User: The target is the probable transcription termination protein NusA from Archaea.

Target sequence: MKITLSHEEMHYIALAEDVTGAPIIDCIEMEDRITYIVEKGKLGKAIGKNAKNIKTLEKMLRKEVKFVEYDKDKKSFITNLFKPYKLDEVVVMEGDEGTIVNVTITQDDKGKAIGKNGRNINILREIAKRHHDIIKLKIL

Starting binder: MLTPAQRELLEEIAAFLREQGVERLDDEEVFQRFLARFGDRLTPARLYRAYVRAVEQVRREAAQ

The two are predicted to dock like this:
Amino acid sequence: MKITLSHEEMHYIALAEDVTGAPIIDCIEMEDRITYIVEKGKLGKAIGKNAKNIKTLEKMLRKEVKFVEYDKDKKSFITNLFKPYKLDEVVVMEGDEGTIVNVTITQDDKGKAIGKNGRNINILREIAKRHHDIIKLKIL
Amino acid sequence: MLTPAQRELLEEIAAFLREQGVERLDDEEVFQRFLARFGDRLTPARLYRAYVRAVEQVRREAAQ
Repeated sequence: MKITLSHEEMHYIALAEDVTGAPIIDCIEMEDRITYIVEKGKLGKAIGKNAKNIKTLEKMLRKEVKFVEYDKDKKSFITNLFKPYKLDEVVVMEGDEGTIVNVTITQDDKGKAIGKNGRNINILREIAKRHHDIIKLKIL
Repeated sequence: MLTPAQRELLEEIAAFLREQGVERLDDEEVFQRFLARFGDRLTPARLYRAYVRAVEQVRREAAQ
């Protein structure tokens, strides 16, 4: 286990595994949303038919719940992170101090991907930093 | 109903927790030491449940 999990994060993960039966790697609580990172190939199981598991967890936790599928490939992970918004391009720049990623999204989806007061993009930036050491994530 | 392997792991964790000191079991530092020692043995969720169960066992023993 590469990332450090707190007692509370482990508790949230245990609840999600109880509901979904899917292996959960991480959780990030920000802006009244809990974002779970799910093992590759297990996203459908985590979400459940007609988003049943998301609805159950949101009732239990009284917070918005979202699942993101893990991928060790940086471009694939960033693509997963931005769902449901389709990315036109993902450019990864490796440097000595870390990784910088620029993404291109259609203008119609750009505002949604950023979210009110940057709510969504701030969450995505934290996740990218935790899992792939991405120091800068920019929507062009 | 724990399997023999689950009982064995629970006993390993309980022994570890006794070494940390019963009065320190609420310390985040103790939890992090637990993760460092046992983090590779189970999924995060199963590991957390084993930890909670072991803490309960150790506290119950100390109260006797």

Every structure and effect discussed here comes from a model's prediction, not from measurement.

Does Tyr51→Phe leave the binder's predicted affinity intact?

Model: Yes, predicted affinity is intact, and the starting design remains the incumbent. Tyr51, in the binder's third helix, rests against target His7, whereas phenylalanine only grazes it. The hydroxyl seems to contribute little.

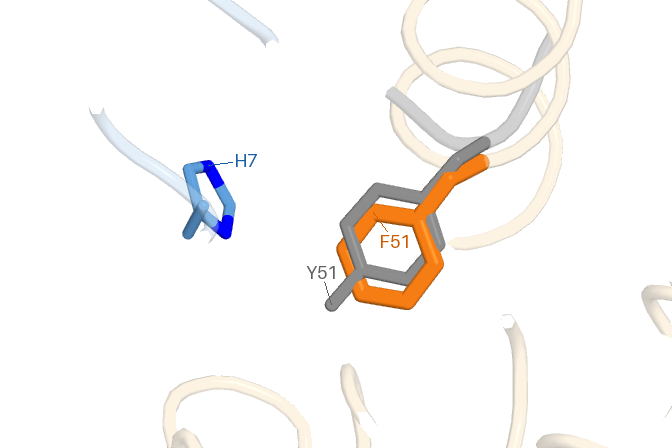
Tyr51→Phe beside target His7, with the old side chain in gray, the new one in orange and the target's residues in blue. Only one of the repeated predictions is pictured each time, with dashes for its possible hydrogen bonds; only those that persist from model to model count as bonds in the text.

User: True or false: Leu35→Val strengthens predicted binding to the target.

Model: False; modelled binding is essentially unchanged, so leucine stays. Leu35, in the second helix, lies against target Met1, while the shorter valine just brushes target Met10. Binder Pro44 also trades target Met10 for Leu5, with little apparent net effect.

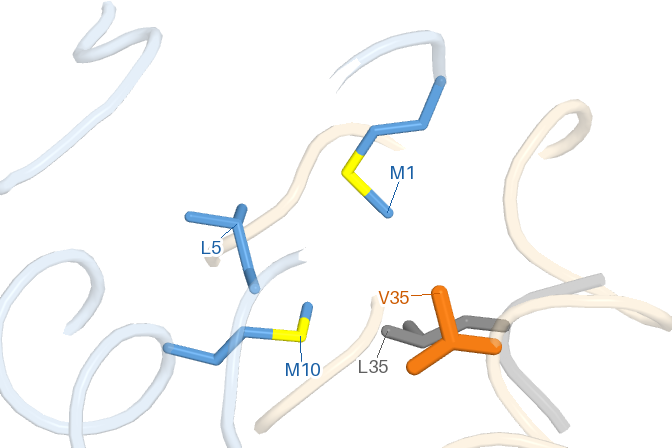
Leu35→Val with target Met1, Leu5 and Met10.

User: Describe the predicted binding consequence of Phe31→Asp + Arg49→Met.

Model: Decline. In the incumbent, Phe31 of the second helix covers target Ser6, His7 and Met10, and Arg49 of the third forms a salt bridge with target Asp18. The variant cannot be placed reliably on the target and is dropped. Putting a charge beside Met10 could hurt, as could removing the one that pairs with Asp18, but this design cannot separate them.

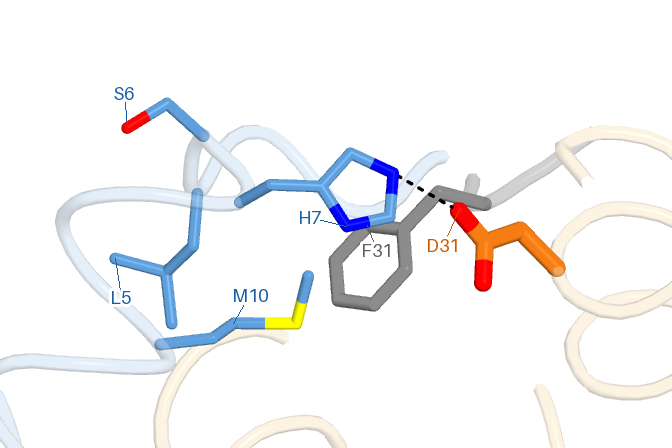
Phe31→Asp with target Leu5, Ser6, His7 and Met10.

User: Does Phe31→Ile alone preserve affinity?

Model: No, predicted affinity drops, and Phe31 stays. There is no trustworthy model of this complex, but hydrophobicity alone appears insufficient here. Isoleucine branches close to the backbone and may fail to reach across target His7 and Met10 as the ring does.

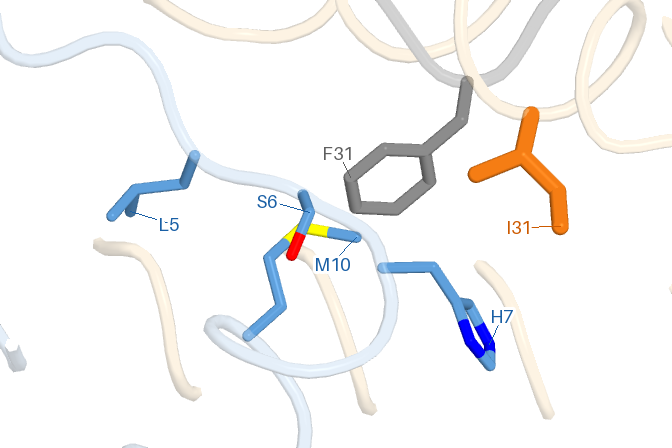
Phe31→Ile with target Leu5, Ser6, His7 and Met10.

User: True or false: Pro44→Lys strengthens binding.

Model: True, predicted binding improves, and this design becomes the incumbent. Pro44, at the start of the third helix, contacts only target Met10. Lysine lies along target Leu5, Met10 and Ile13, hydrogen-bonds to the backbone of target Ile24, and bonds through its own backbone to target Glu17. Binder Ala45 also gains a backbone bond to Glu17, and binder Leu35 reaches Met10. In exchange, binder Asp40 loses its bond to target Met1, and binder Leu47 leaves Met10.

Lysine plausibly suits this site because its long hydrocarbon stem ends in a hydrogen-bond donor, and it has the backbone NH that proline lacks.

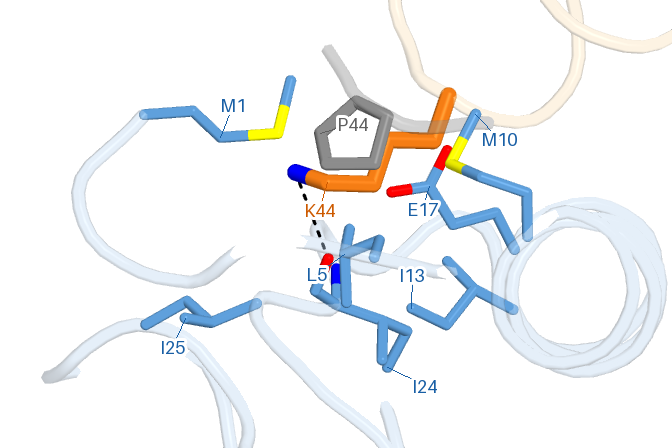
Pro44→Lys with target residues including Leu5, Met10, Ile13, Glu17 and Ile24.

User: What is the predicted effect of Gln32→Asn + Ala45→Ser?

Model: Decline. It is a large one, and neither mutation is kept. Gln32, in the second helix, bonds to the backbone of target Leu5, while Ala45 sits against target Ala14 and bonds to Glu17. With no dependable pose for the variant, either asparagine's shorter reach or serine's polarity beside Ala14 could be responsible.

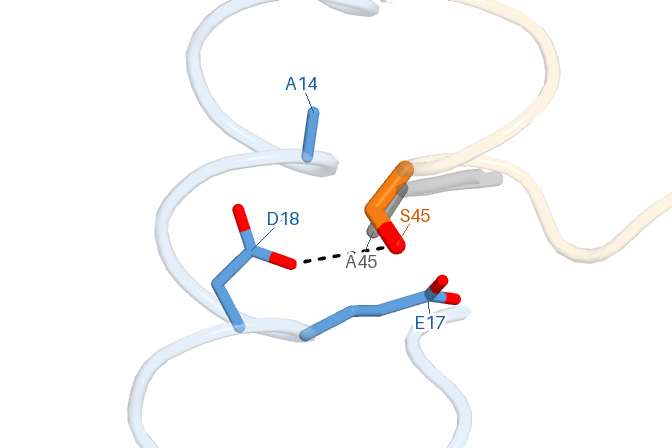
Ala45→Ser with target Ala14, Glu17 and Asp18.

User: Does Glu28→Thr + Thr43→Lys + Lys44→Phe + Ala45→Leu leave affinity intact?

Model: No, predicted affinity falls sharply, and the incumbent stands. Glu28, in the second helix, touches target Ser6 and bonds to the His7 backbone, while the binder's loop residue Thr43 only skims target Glu17. The new contacts are uncertain. Phenylalanine cannot supply lysine's bond to target Ile24, and leucine may crowd target Ala14, but none of the four mutations can be singled out.

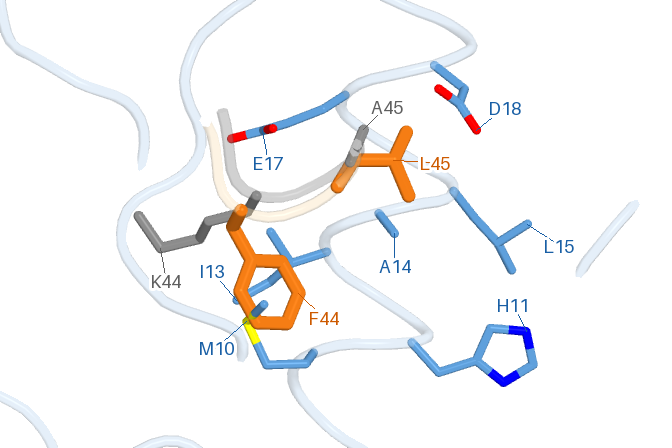
Lys44→Phe + Ala45→Leu laid onto the earlier design's pose, near target Met10, Ile13, Ala14 and Glu17.

User: True or false: Phe31→Tyr + Tyr48→Val strengthens binding.

Model: False; predicted binding gets much weaker, and both are discarded. Tyr48, in the third helix, hydrogen-bonds to target His7 and spreads over His7, Met10, His11 and Ala14. Valine is probably too small to cover that surface, and a hydroxyl at position 31 may add its own cost. No reliable complex emerges to distinguish these explanations.

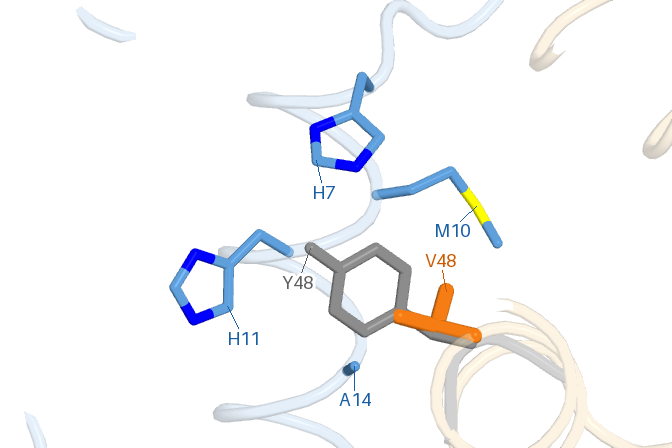
Tyr48→Val laid onto the earlier design's pose, with target His7, Met10, His11 and Ala14.

User: Describe the predicted consequence of Phe31→Met + Thr43→Ser + Tyr51→Phe + Val55→Ala.

Model: Improvement. All four pass into the new incumbent. Met31 keeps contact with target His7 and Met10 but lets go of Ser6. Phe51 rests on His7 as tyrosine does, Ser43 still only skims target Glu17, and position 55, in the third helix, has no lasting contact either way.

The larger change is nearby: the backbone of binder loop residues Leu25, Asp26 and Asp27 now hydrogen-bonds to target His7. Meanwhile, binder Tyr48 loses its hold on His7, and binder Gln32 its bond to target Leu5. Flexible methionine may let the histidine settle against the loop, though the credit belongs to the combination.

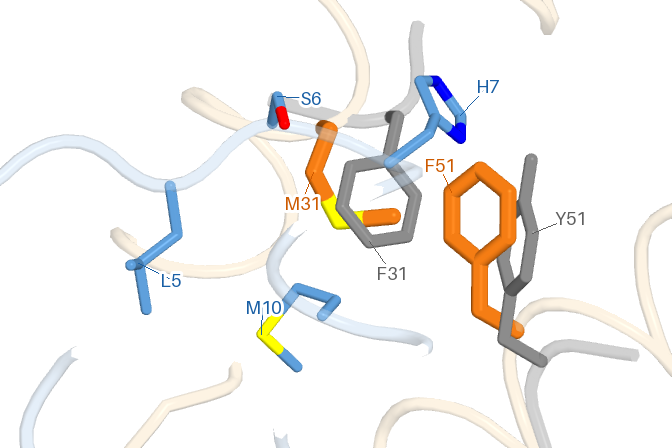
Phe31→Met + Tyr51→Phe with target Leu5, Ser6, His7 and Met10.

User: Does affinity hold up with Tyr48→Asn?

Model: No, predicted affinity drops steeply, so tyrosine stays. Even without target His7, Tyr48 still covers Met10, His11 and Ala14 on the target helix. The variant has no convincing bound arrangement, and a small polar amide is probably a poor substitute for that broad side chain.

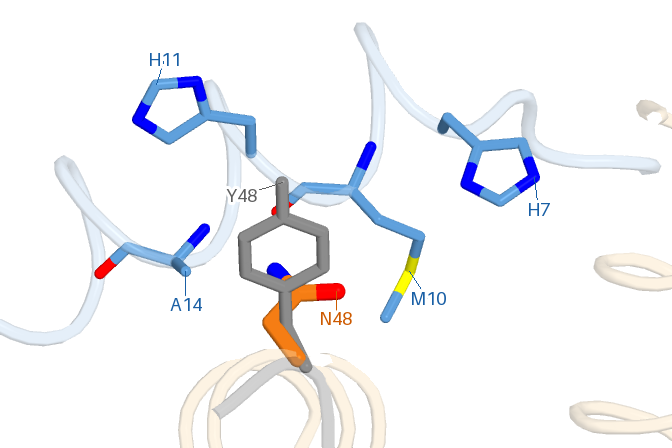
Tyr48→Asn laid onto the earlier design's pose, with target His7, Met10, His11 and Ala14.

User: True or false: Lys44→Ala strengthens binding.

Model: False; modelled binding gets far weaker, with no reliable placement, and Lys44 is retained. Alanine still has a backbone NH to offer target Glu17, but it cannot stretch along target Leu5, Met10 and Ile13 to Ile24. This suggests that lysine's side chain matters, beyond simply replacing proline.

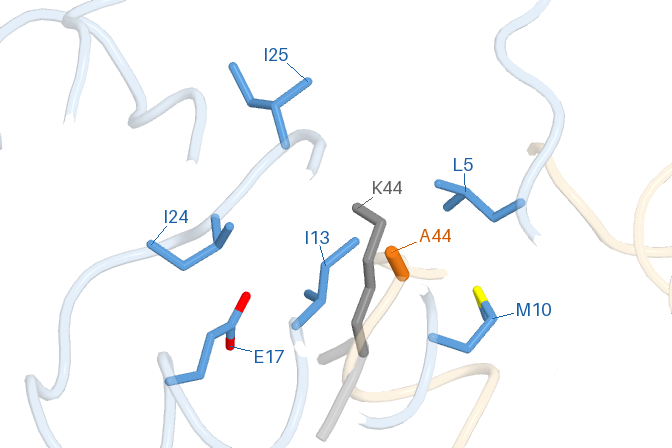
Lys44→Ala with target Leu5, Met10, Ile13, Glu17, Ile24 and Ile25.

User: Give a verdict on the predicted effect of Ala50→Leu on binding.

Model: None. The design fares about the same, and the incumbent is kept. Position 50 is in the third helix, but neither side chain makes lasting contact with the target, so the extra bulk presumably has nothing to grip.

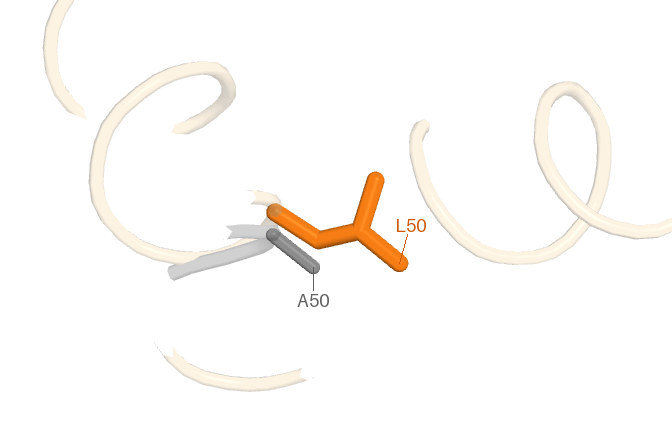
Ala50→Leu, with no target residue near enough to draw.

User: Does Met31→Trp + Leu35→Phe leave affinity intact?

Model: No, computed affinity drops a long way, and the pair is rejected. Trp31 keeps target His7 and Met10, adds Ser6 and bonds to the Leu5 backbone. Phe35 touches target Leu5 and Met10, as leucine does. Binder Gln32, Lys44 and Leu47 even gain contacts with target Leu5, Ile25 and Met10, respectively.

However, the backbone bonds from binder residues 25 to 27 to target His7 disappear. The bulkier pair may prevent that arrangement, which seems worth more than the added contacts.

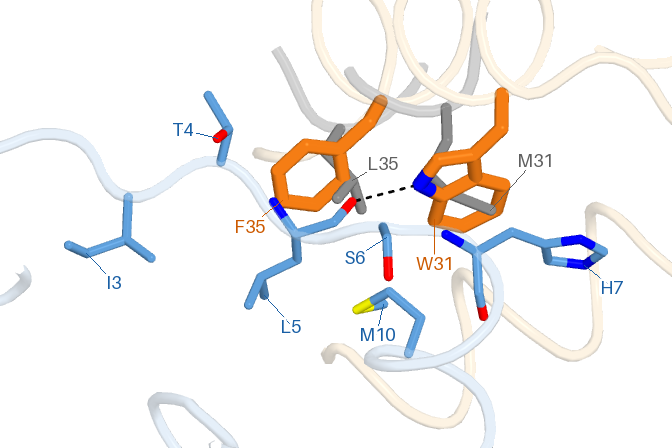
Met31→Trp + Leu35→Phe with target Ile3, Thr4, Leu5, Ser6, His7 and Met10.

User: True or false: Glu8→Arg + Gln32→Asn strengthens binding.

Model: True, predicted binding improves, making this the incumbent. Gln32 rests against target Thr4; Asn32 keeps that contact and restores the hydrogen bond to the target's Leu5 backbone. Binder Glu28 gains contact with Leu5 and gives up its bond to target His7.

The shorter amide may fit this spacing better. Position 8, in the first helix, has no steady contact before or after, but its charge reversal could still contribute. Asparagine's presence here also casts suspicion on serine in the earlier Gln32→Asn + Ala45→Ser design, although the surrounding sequence differs.

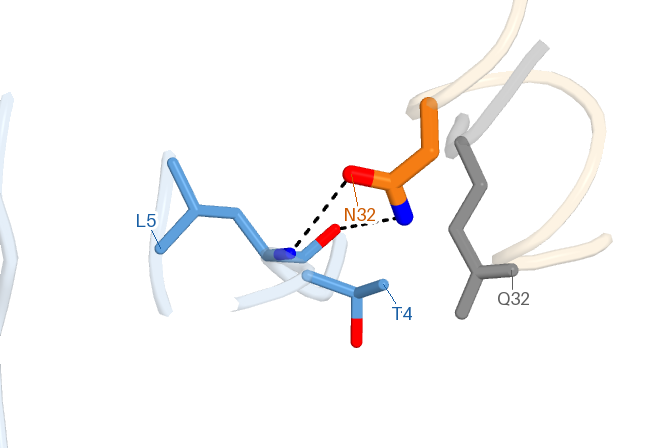
Gln32→Asn with target Thr4 and Leu5.

User: Sum up the predicted consequence of Lys44→Phe + Ala45→Met.

Model: Decline. The loss is large, the bound position is uncertain, and the incumbent stays. A rigid phenyl ring cannot reproduce lysine's slender reach and bond to target Ile24. Methionine may also be too big where Ala45 nestles against target Ala14 and Glu17, though its effect is not isolated.

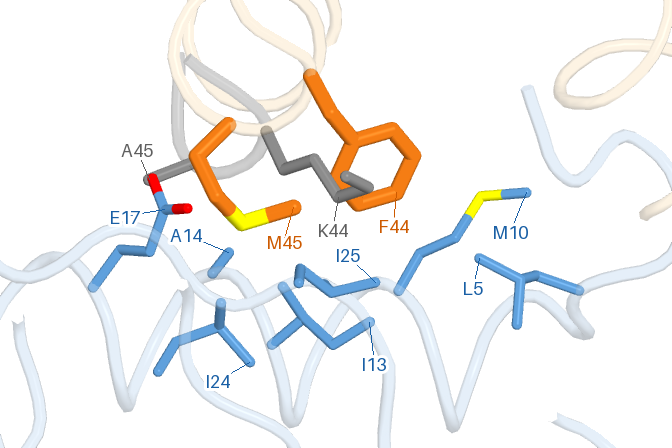
Lys44→Phe + Ala45→Met with target residues including Met10, Ile13, Ala14, Glu17 and Ile24.

User: Does Leu25→Glu preserve affinity?

Model: No, predicted affinity falls heavily, so Leu25 remains. This loop residue bonds to target His7 through its backbone, yet glutamate makes no stable contact, and binder Asp26 and Asp27 lose their His7 bonds too. Binder Glu28 leaves target Leu5, while binder Met31 picks up target Ser6. Leucine's side chain probably helps hold the loop in the shape that presents its backbone to the histidine.

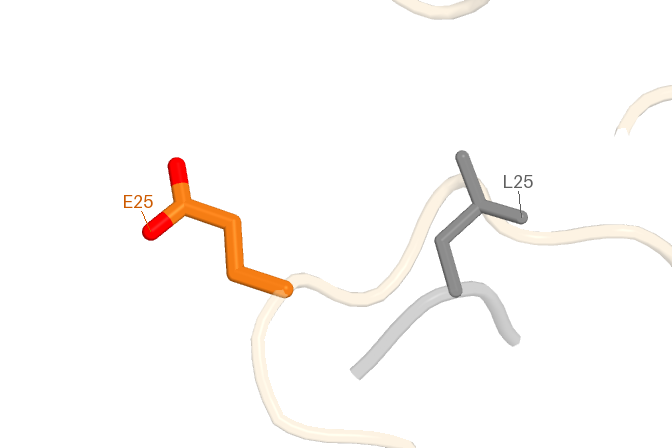
Leu25→Glu with the old binder laid onto the new pose and no target residue near enough to draw.

User: True or false: Tyr48→Phe strengthens binding.

Model: False; predicted binding gets much weaker, no credible pose emerges, and tyrosine is kept. Only the hydroxyl is removed, so an aromatic ring alone appears insufficient. The contacts do not explain why: in the incumbent, Tyr48 lies over target Met10, His11 and Ala14 without a hydrogen bond to the target.

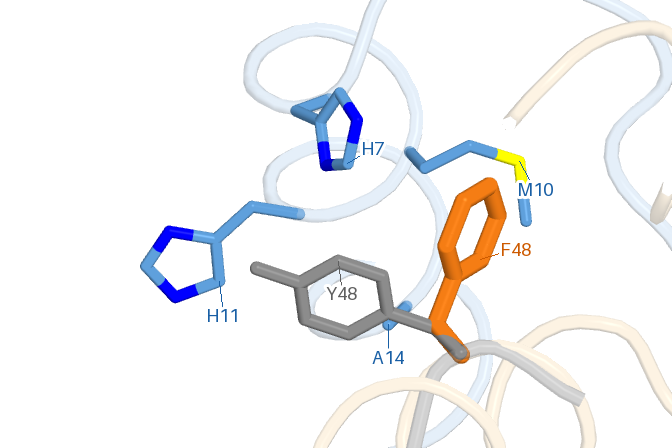
Tyr48→Phe laid onto the earlier design's pose, with target His7, Met10, His11 and Ala14.

User: Describe the predicted binding consequence of Asp27→Leu.

Model: Decline. It is severe, and the mutation is not adopted. Asp27 bonds to target His7 through its backbone, which leucine could do in principle, but the variant cannot be positioned with confidence. Aspartate often caps the start of a helix, so it may stabilize the junction between this loop and the second helix.

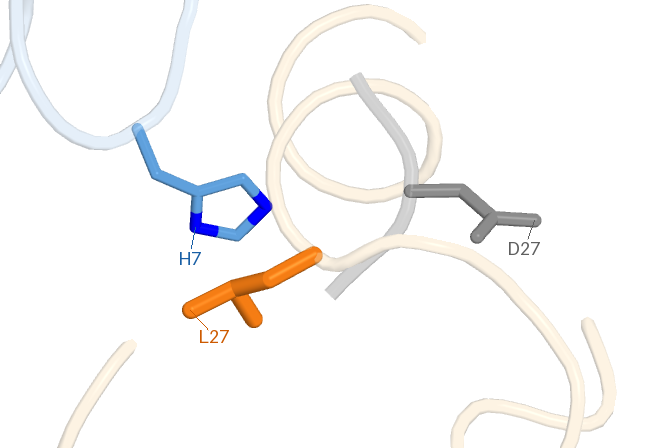
Asp27→Leu laid onto the earlier design's pose, with target His7.

User: Which design is best overall?

Model: The incumbent carrying Glu8→Arg + Phe31→Met + Gln32→Asn + Thr43→Ser + Pro44→Lys + Tyr51→Phe + Val55→Ala. It is predicted to bind far better than the starting design, and its interface is modelled with confidence.

Final binder: MLTPAQRRLLEEIAAFLREQGVERLDDEEVMNRFLARFGDRLSKARLYRAFVRAAEQVRREAAQ

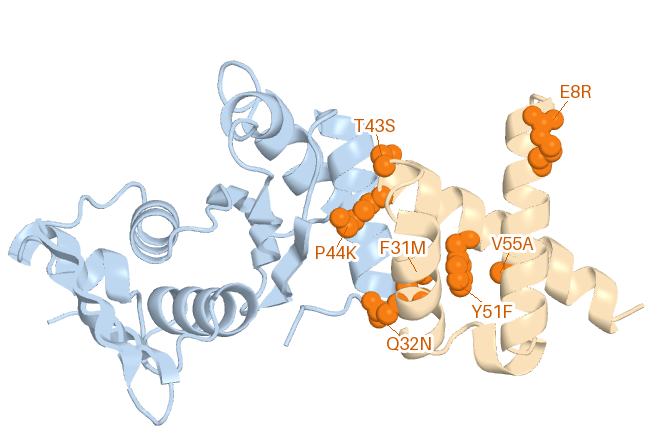
The whole final complex, with the target in pale blue, the binder in pale orange and side chains that differ from the start as orange spheres.

User: What does this target want from a binder?

Model: The predictions favor close packing around target Met10, bordered by hydrogen bonds. The clearest preferences are binder Lys44, which runs along target Leu5, Met10 and Ile13 to the Ile24 backbone, and binder Tyr48, hydroxyl included, over target Met10, His11 and Ala14. They also favor a loop at binder positions 25 to 27 that offers its backbone to target His7, with Leu25 and Asp27 preserved.

Around these, the best binder places flexible Met31 against target His7 and Met10, aliphatic Leu35 against Leu5 and Met10, and aromatic Phe51 against His7. Its polar Glu28 and Asn32 bond to target Thr4 and Leu5, its small Ala45 fits beside target Ala14 and Glu17, and its Arg49 pairs with target Asp18. Support for these choices is less direct, since most come from combined mutations.

The predictions argue against trimming Lys44, replacing Tyr48, putting isoleucine at 31 or disturbing the loop, and more tentatively against bulk at 45 or at 31 and 35 together. Extra contacts are unlikely to help if they cost the loop its hold on target His7.